Side-chain changes in a minibinder against a DUF7674 protein

The target is a DUF7674 domain-containing protein from Oxalobacteraceae, and the binder is a 76-residue minibinder.

Target sequence: MIHMEEMRQLLCRTYPGLRDRVVASADEWIGEDGEFIAQAWLSQLCTLVQQRFLQGDYEQSAALFDLVERLLDEGDDRVKAAIATGFIEGLQHQQEVDPVLWQPLLGSSATAHLKAMNNFYGIDA

Starting binder sequence: MFAQVLVRLRSGRHVFVEAKAESQQQYFELLATMRELARNNSFDTKEDVRRKFEEVLRELFGEKVVRSMRVILLRR

Predicted structure:
Amino acid sequence: MIHMEEMRQLLCRTYPGLRDRVVASADEWIGEDGEFIAQAWLSQLCTLVQQRFLQGDYEQSAALFDLVERLLDEGDDRVKAAIATGFIEGLQHQQEVDPVLWQPLLGSSATAHLKAMNNFYGIDA
Amino acid sequence: MFAQVLVRLRSGRHVFVEAKAESQQQYFELLATMRELARNNSFDTKEDVRRKFEEVLRELFGEKVVRSMRVILLRR
């Protein structure tokens, strides 16, 4: 079972520059009581990934998306929710890049989540 | 699974709201409702968000969902 702190460490180790980018934006994902809000933090990761794709930088992307799949499978309920709503749904919601760039990188759990969401909302992919 | 949303206050600050669903179907229903509340209302404070979400979620999903709810004001 992967909890919040391990998720943060794995993601920062796997995707270069994430730690520095996230430190610069700290107030965007910390609650007034000091609580870490993973959904907000993962939304920043989603933005970073898309910015790098726009620059033609795909380095570490396969490893990142494999870790995302692992977090969906092995994460606790809050880790799973944050990954699903902050990162996976964020890729589709933010739409800074053509989906053809990231859809092939999704594992089966991530793909199933997006398909279920699209079916519920009546959204064609 | 937890349905989670960020709600923007009139000040520009954000409030994080989550509530626990008991099934995948309820998860999407809960999330859709929470997103609609965030989009269709104007809120000044965290307490305004809490009151409105509690009112609507209690009516549509019941007390168990409301008891699972967390409302957290972000520093930004």

The target's site combines an acidic stretch, mostly loop, from E28 to I37 with a helical surface that includes R78, T85, E89, H113, F120 and Y121. The binder meets the loop with its strands and C-terminal tail, and much of the helical surface with its first helix. All structures and shifts in binding described here come from computational prediction, not measurement.

1. The first mutant combines S23T, in a binder loop with no stable target contact, and L31Q, where the leucine grazes target E89 and Y121. Placed in the starting design, the pair favorably shifts predicted binding. Q31 lightly touches target T85 and E89, and binder R35, I72 and L74 gain contacts with target H93, G31 and W29, respectively. An amide may suit this polar patch better than leucine, although neither change is isolated. This mutant becomes the running best.

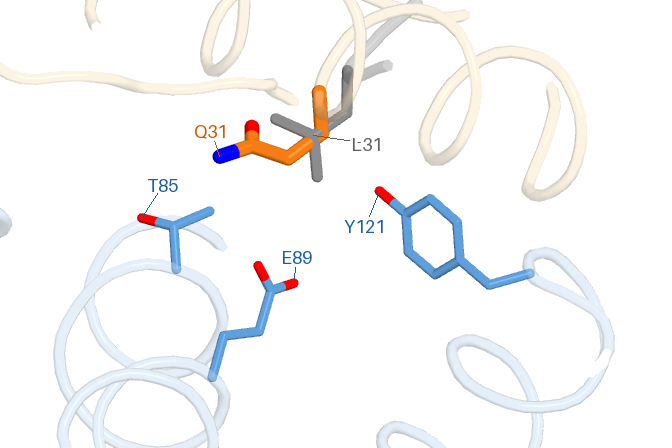
L31Q beside target T85, E89 and Y121, with the old side chain gray, the new one orange and target residues blue. Each close-up shows one of several predicted models, with close polar atoms joined by dashes; the description keeps to bonds found in a majority of the models.

2. F28D and A32S alter the first helix, where F28 rests against target H113, A116, M117 and F120, and A32 against Y121. With both, the modelled association seems to hold. D28 keeps only M117 and F120, while S32 meets F120. A new hydrogen bond from binder Q31 to target E89 may offset some lost packing. Neither change is carried forward.

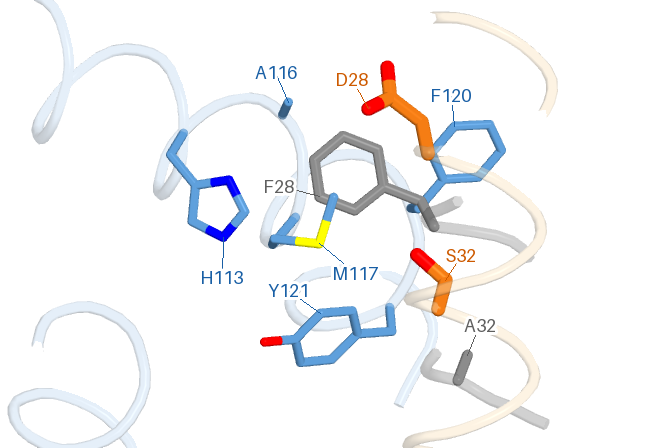
F28D and A32S with target H113, A116, M117, F120 and Y121.

3. Binder F16 lies against target I37, and R76 forms a salt bridge with target E28. Introduce F16H and R76Y, and the result is a decline in predicted binding. H16 still reaches I37, but Y76 only brushes target D27 and E28. Either the more polar ring beside isoleucine or the missing positive charge could be responsible.

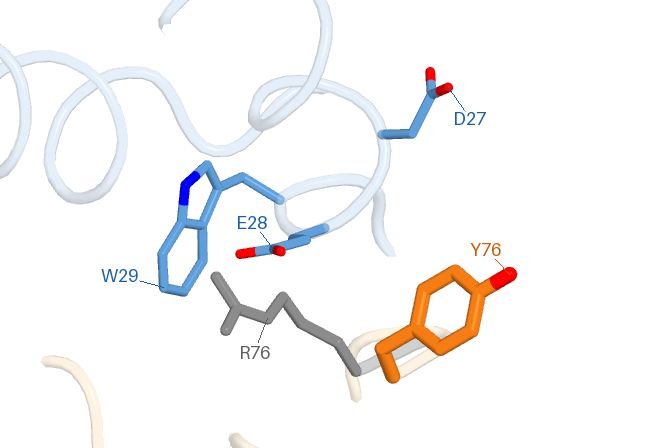
R76Y near target D27, E28 and W29.

4. Binder F2 contacts target D77 and R78, while R70 pairs with target E35 but sits near the like charge of R78. Consider F2Y with R70Q, which tends to leave computed binding alone. Y2 preserves the ring's contacts, and Q70 just reaches R78. Losing an attraction and a repulsion together may roughly balance. The running best is unchanged.

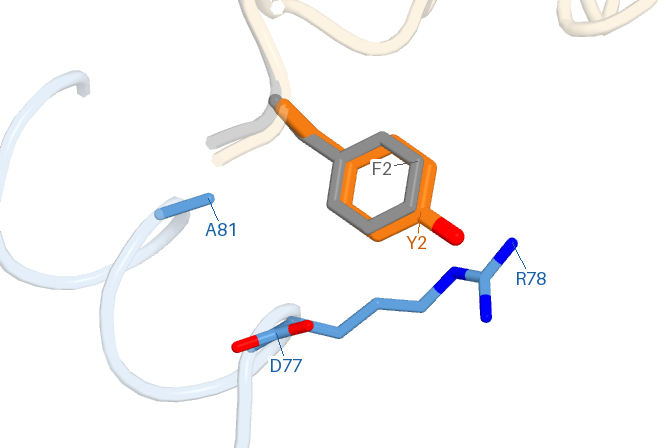
F2Y beside target D77, R78 and A81.

5. F16L and R76Q return to the ring on target I37 and the arginine paired with target E28. Should they be adopted, the target is expected to be held more weakly. L16 retains I37, whereas Q76 scarcely meets E28. As in mutant 3, the cost may lie in replacing the phenyl ring, neutralizing the tail beside an acidic surface, or both.

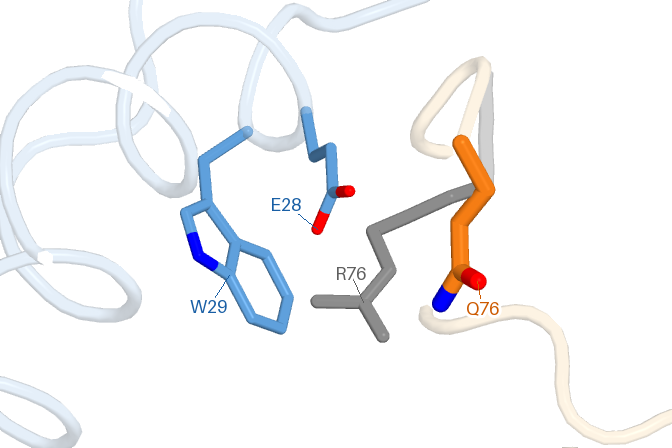
R76Q near target E28 and W29.

6. L6Y and A32L enlarge binder residues that touch target A40 and Y121, respectively. This mutant is predicted to bind the target far worse. Y6 stays on A40, L32 meets F120 instead of Y121, and the packing that binder R35, I72 and L74 gained in mutant 1 disappears. Added bulk at either position may disturb how the binder sits.

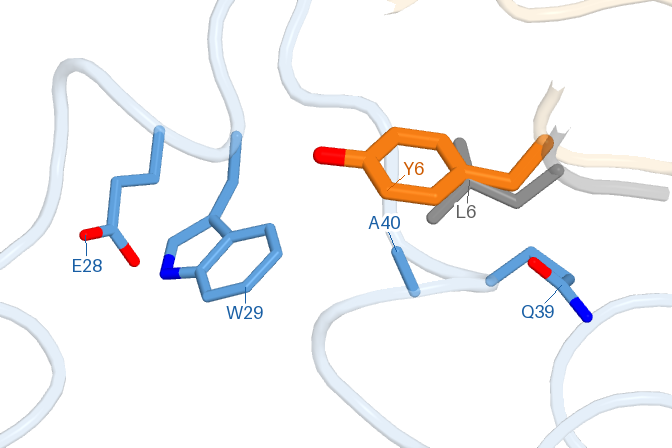
L6Y among target E28, W29, Q39 and A40.

7. Binder E18 forms a salt bridge with target R78, and L73 meets target E32 through packing and a backbone hydrogen bond. E18Q and L73Y, when placed in the running best, shift predicted binding very unfavorably. Y73 keeps both interactions, but Q18 hardly reaches R78, and binder K46 replaces R13 as the partner of E32. The broken pair with R78 is a plausible cause, though the larger ring may contribute.

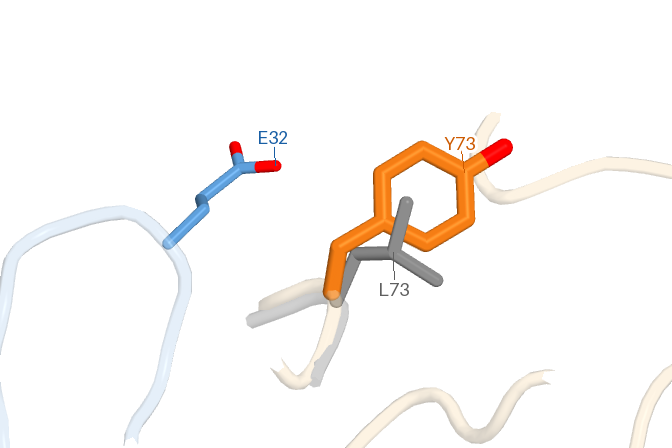
L73Y beside target E32.

8. Binder Q4 lies against target Q39, A81 and T85, and F28 covers target H113, A116, M117 and F120. With Q4L and F28W, the modelled association seems to deteriorate. L4 exchanges T85 for A82, while W28 keeps the same partners. These similar contacts explain little, although leucine gives up hydrogen bonding and tryptophan needs more room.

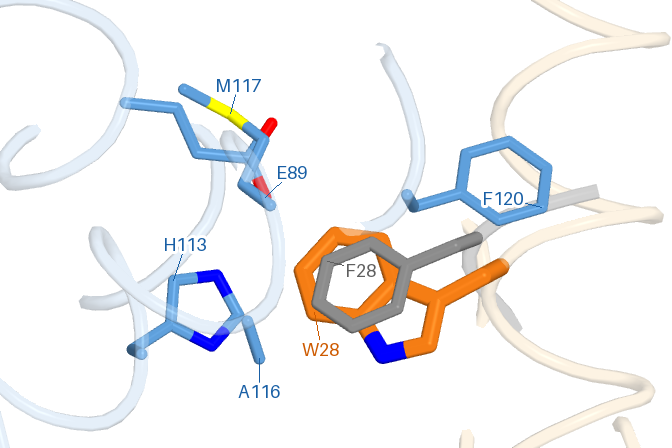
F28W with target E89, H113, A116, M117 and F120.

9. Binder Y27 touches target T85 and H113 and hydrogen-bonds to E89, while R75 bonds to the backbone of target I30 and G31. Introduce Y27K and R75Y, and a decline in computed binding follows. K27 bonds to T85 and forms a salt bridge with E89 but leaves H113. Y75 keeps I30 and loses the G31 bond. The new charge pair apparently cannot replace what the original side chains supply.

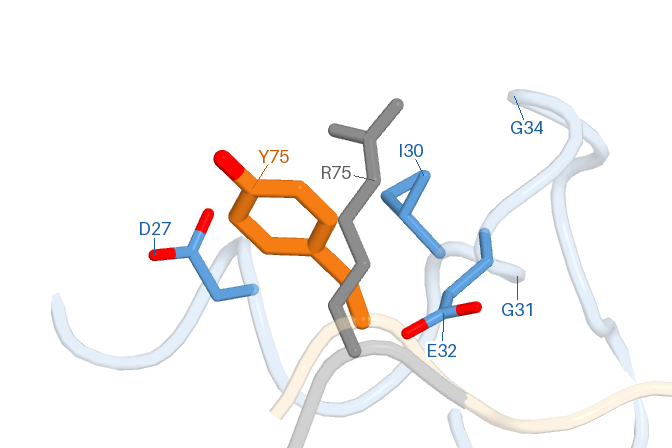
R75Y along target D27, I30, G31, E32 and G34.

10. Binder E29 leans on target F120, and R75 lies along target I30 and G31. Consider E29D with R75H, which tends to worsen predicted binding greatly. D29 still touches F120, and H75 keeps the backbone bond to I30, but the G31 bond is lost again. This recurrence suggests that arginine's reach and hydrogen-bond donors suit the loop, although shortening residue 29 may also matter.

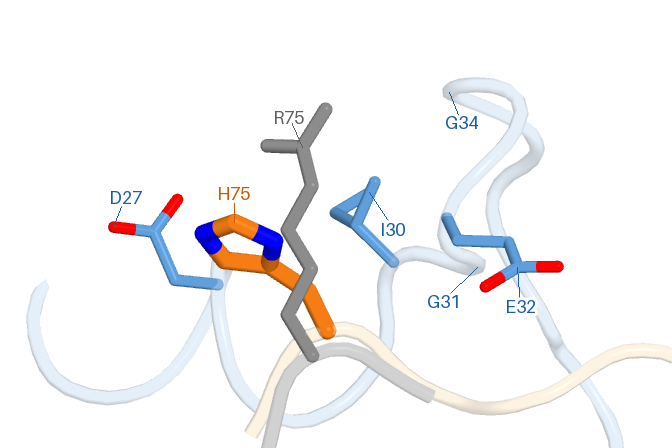
R75H along target D27, I30, G31, E32 and G34.

11. F2H and R76W replace the ring on target D77 and R78 and the charged partner of target E28. Should both be adopted, the target will be held more weakly, according to the prediction. H2 only skims target D77, A81 and T85, and W76 touches E28 without a salt bridge. Looser packing at one end of the binder and lost charge at the other are both possible causes.

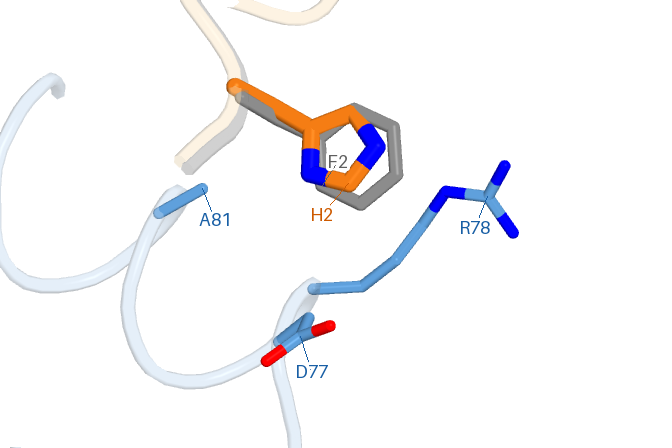
F2H near target D77, R78 and A81.

12. R13I removes a salt-bridge partner of target E32, and Y27P removes the ring that meets target T85, E89 and H113. The prediction for this mutant is that it binds worse. Neither new residue keeps a stable target contact, though binder K46 takes over E32. Losing the tyrosine's interactions probably matters, and proline, lacking a backbone NH, may also unsettle the helix.

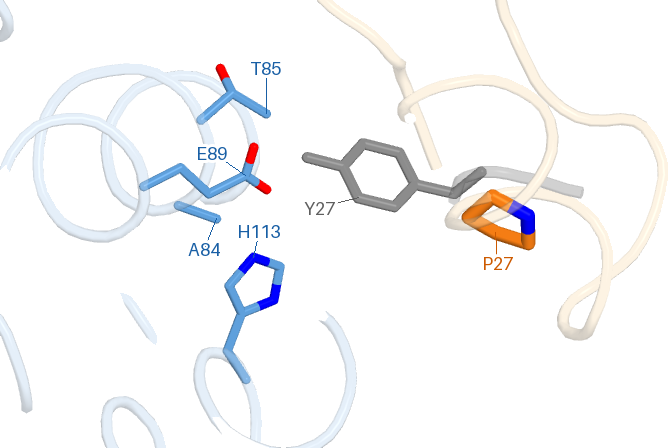
Y27P with target A84, T85, E89 and H113.

13. Binder Q4 contacts target Q39, A81 and T85, and A32 sits against target Y121. Q4V and A32F, placed in the running best, produce a large unfavorable shift in modelled binding. V4 loses A81, F32 spans F120 and Y121, and binder R35 no longer rests on target H93. Together with mutant 6, this suggests limited room at position 32, although the loss of glutamine could share the blame.

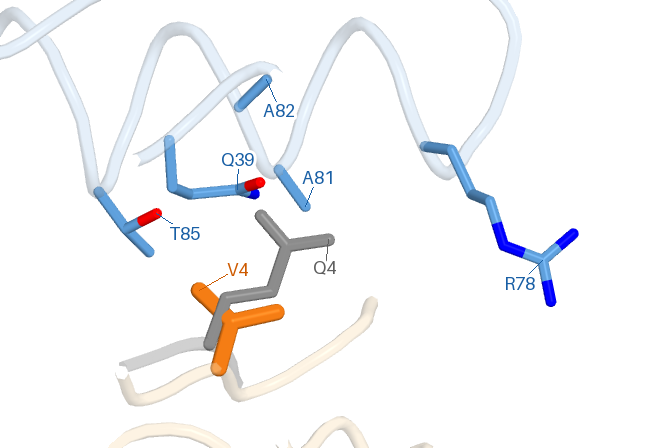
Q4V among target Q39, R78, A81, A82 and T85.

14. In the first helix, binder L30 has no lasting target contact, whereas A32 touches target Y121. With L30I and A32S, the predicted association seems to improve. S32 stays on Y121, the new isoleucine remains off the interface, and binder R76 loses its salt bridge, so that bond appears dispensable here. Serine may fit where larger residues do not, but the contacts do not explain the gain. Both changes enter the running best.

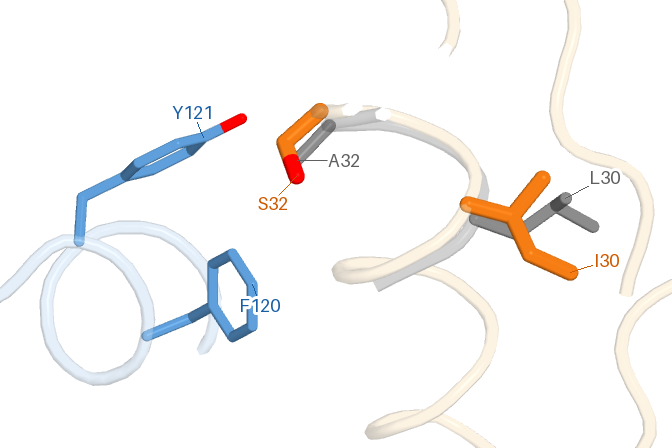
A32S and L30I with target F120 and Y121.

15. Binder Q25 rests on target F120, while S42 lies in a loop without a stable target partner. Introduce Q25L and S42T, and there is essentially no shift in computed binding. L25 keeps F120 and T42 gains no partner, so the unchanged contacts are consistent with the outcome. The running best remains mutant 14.

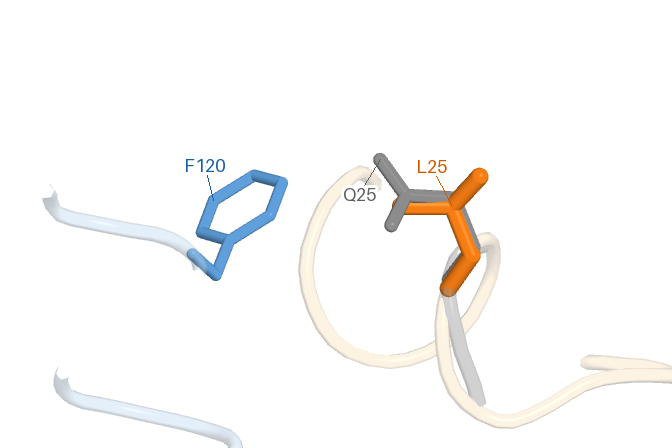
Q25L beside target F120.

16. Q25L, at the contact with target F120, is now paired with K20P, at a second-strand position that makes no steady contact. Should this pair be adopted, the target is expected to be held more tightly. L25 again lies on F120, and P20 stays off the interface. Comparison with mutant 15 points toward proline, perhaps through a stiffer backbone, but it may depend on the leucine, and the contacts offer no explanation. Both changes are kept.

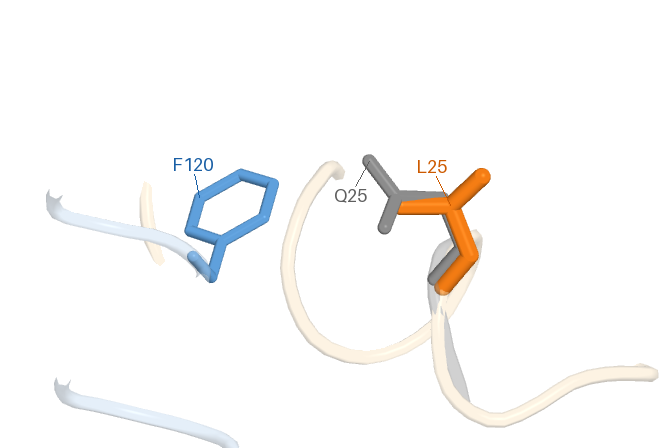
Q25L next to target F120.

Mutant 16 is the best design overall. It carries K20P, S23T, Q25L, L30I, L31Q and A32S, and is predicted to bind far better than the start, with a confidently modelled interface.

Final binder sequence: MFAQVLVRLRSGRHVFVEAPAETQLQYFEIQSTMRELARNNSFDTKEDVRRKFEEVLRELFGEKVVRSMRVILLRR

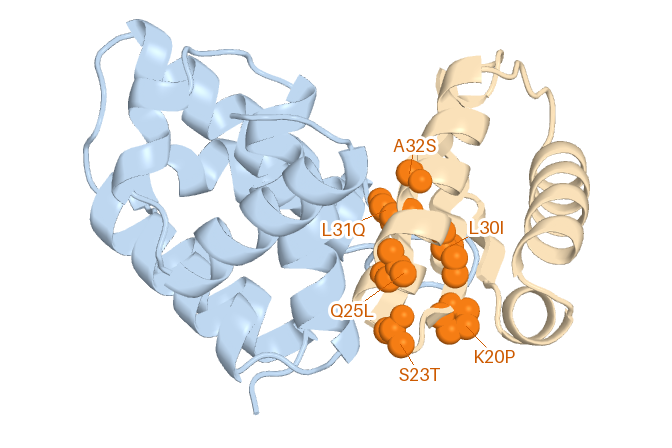
The final complex, with the target pale blue, the binder pale orange and side chains that differ from the start as orange spheres.

Along the target's acidic loop, the predictions favor backbone hydrogen bonds from binder residues 73 and 75, arginines at 75 and 76, and hydrophobic side chains at 16, 72 and 74 around target I37. On the binder's strands, they also favor phenylalanine or tyrosine at 2, glutamine at 4, leucine at 6, and glutamate at 18 opposite target R78. On its first helix, they favor tyrosine at 27 and glutamine at 31 near target T85 and E89, and a small residue at 32 against target Y121. Binder L25, F28 and E29 surround target F120, though the ring at 28 may be replaceable.

The predictions disfavor bulk at binder position 32, replacement of the tail arginines, and loss of Q4, E18 or Y27. Positions outside the interface deserve attention too, since every predicted gain includes a change at one. Because all changes come in pairs, each single-position preference remains an inference.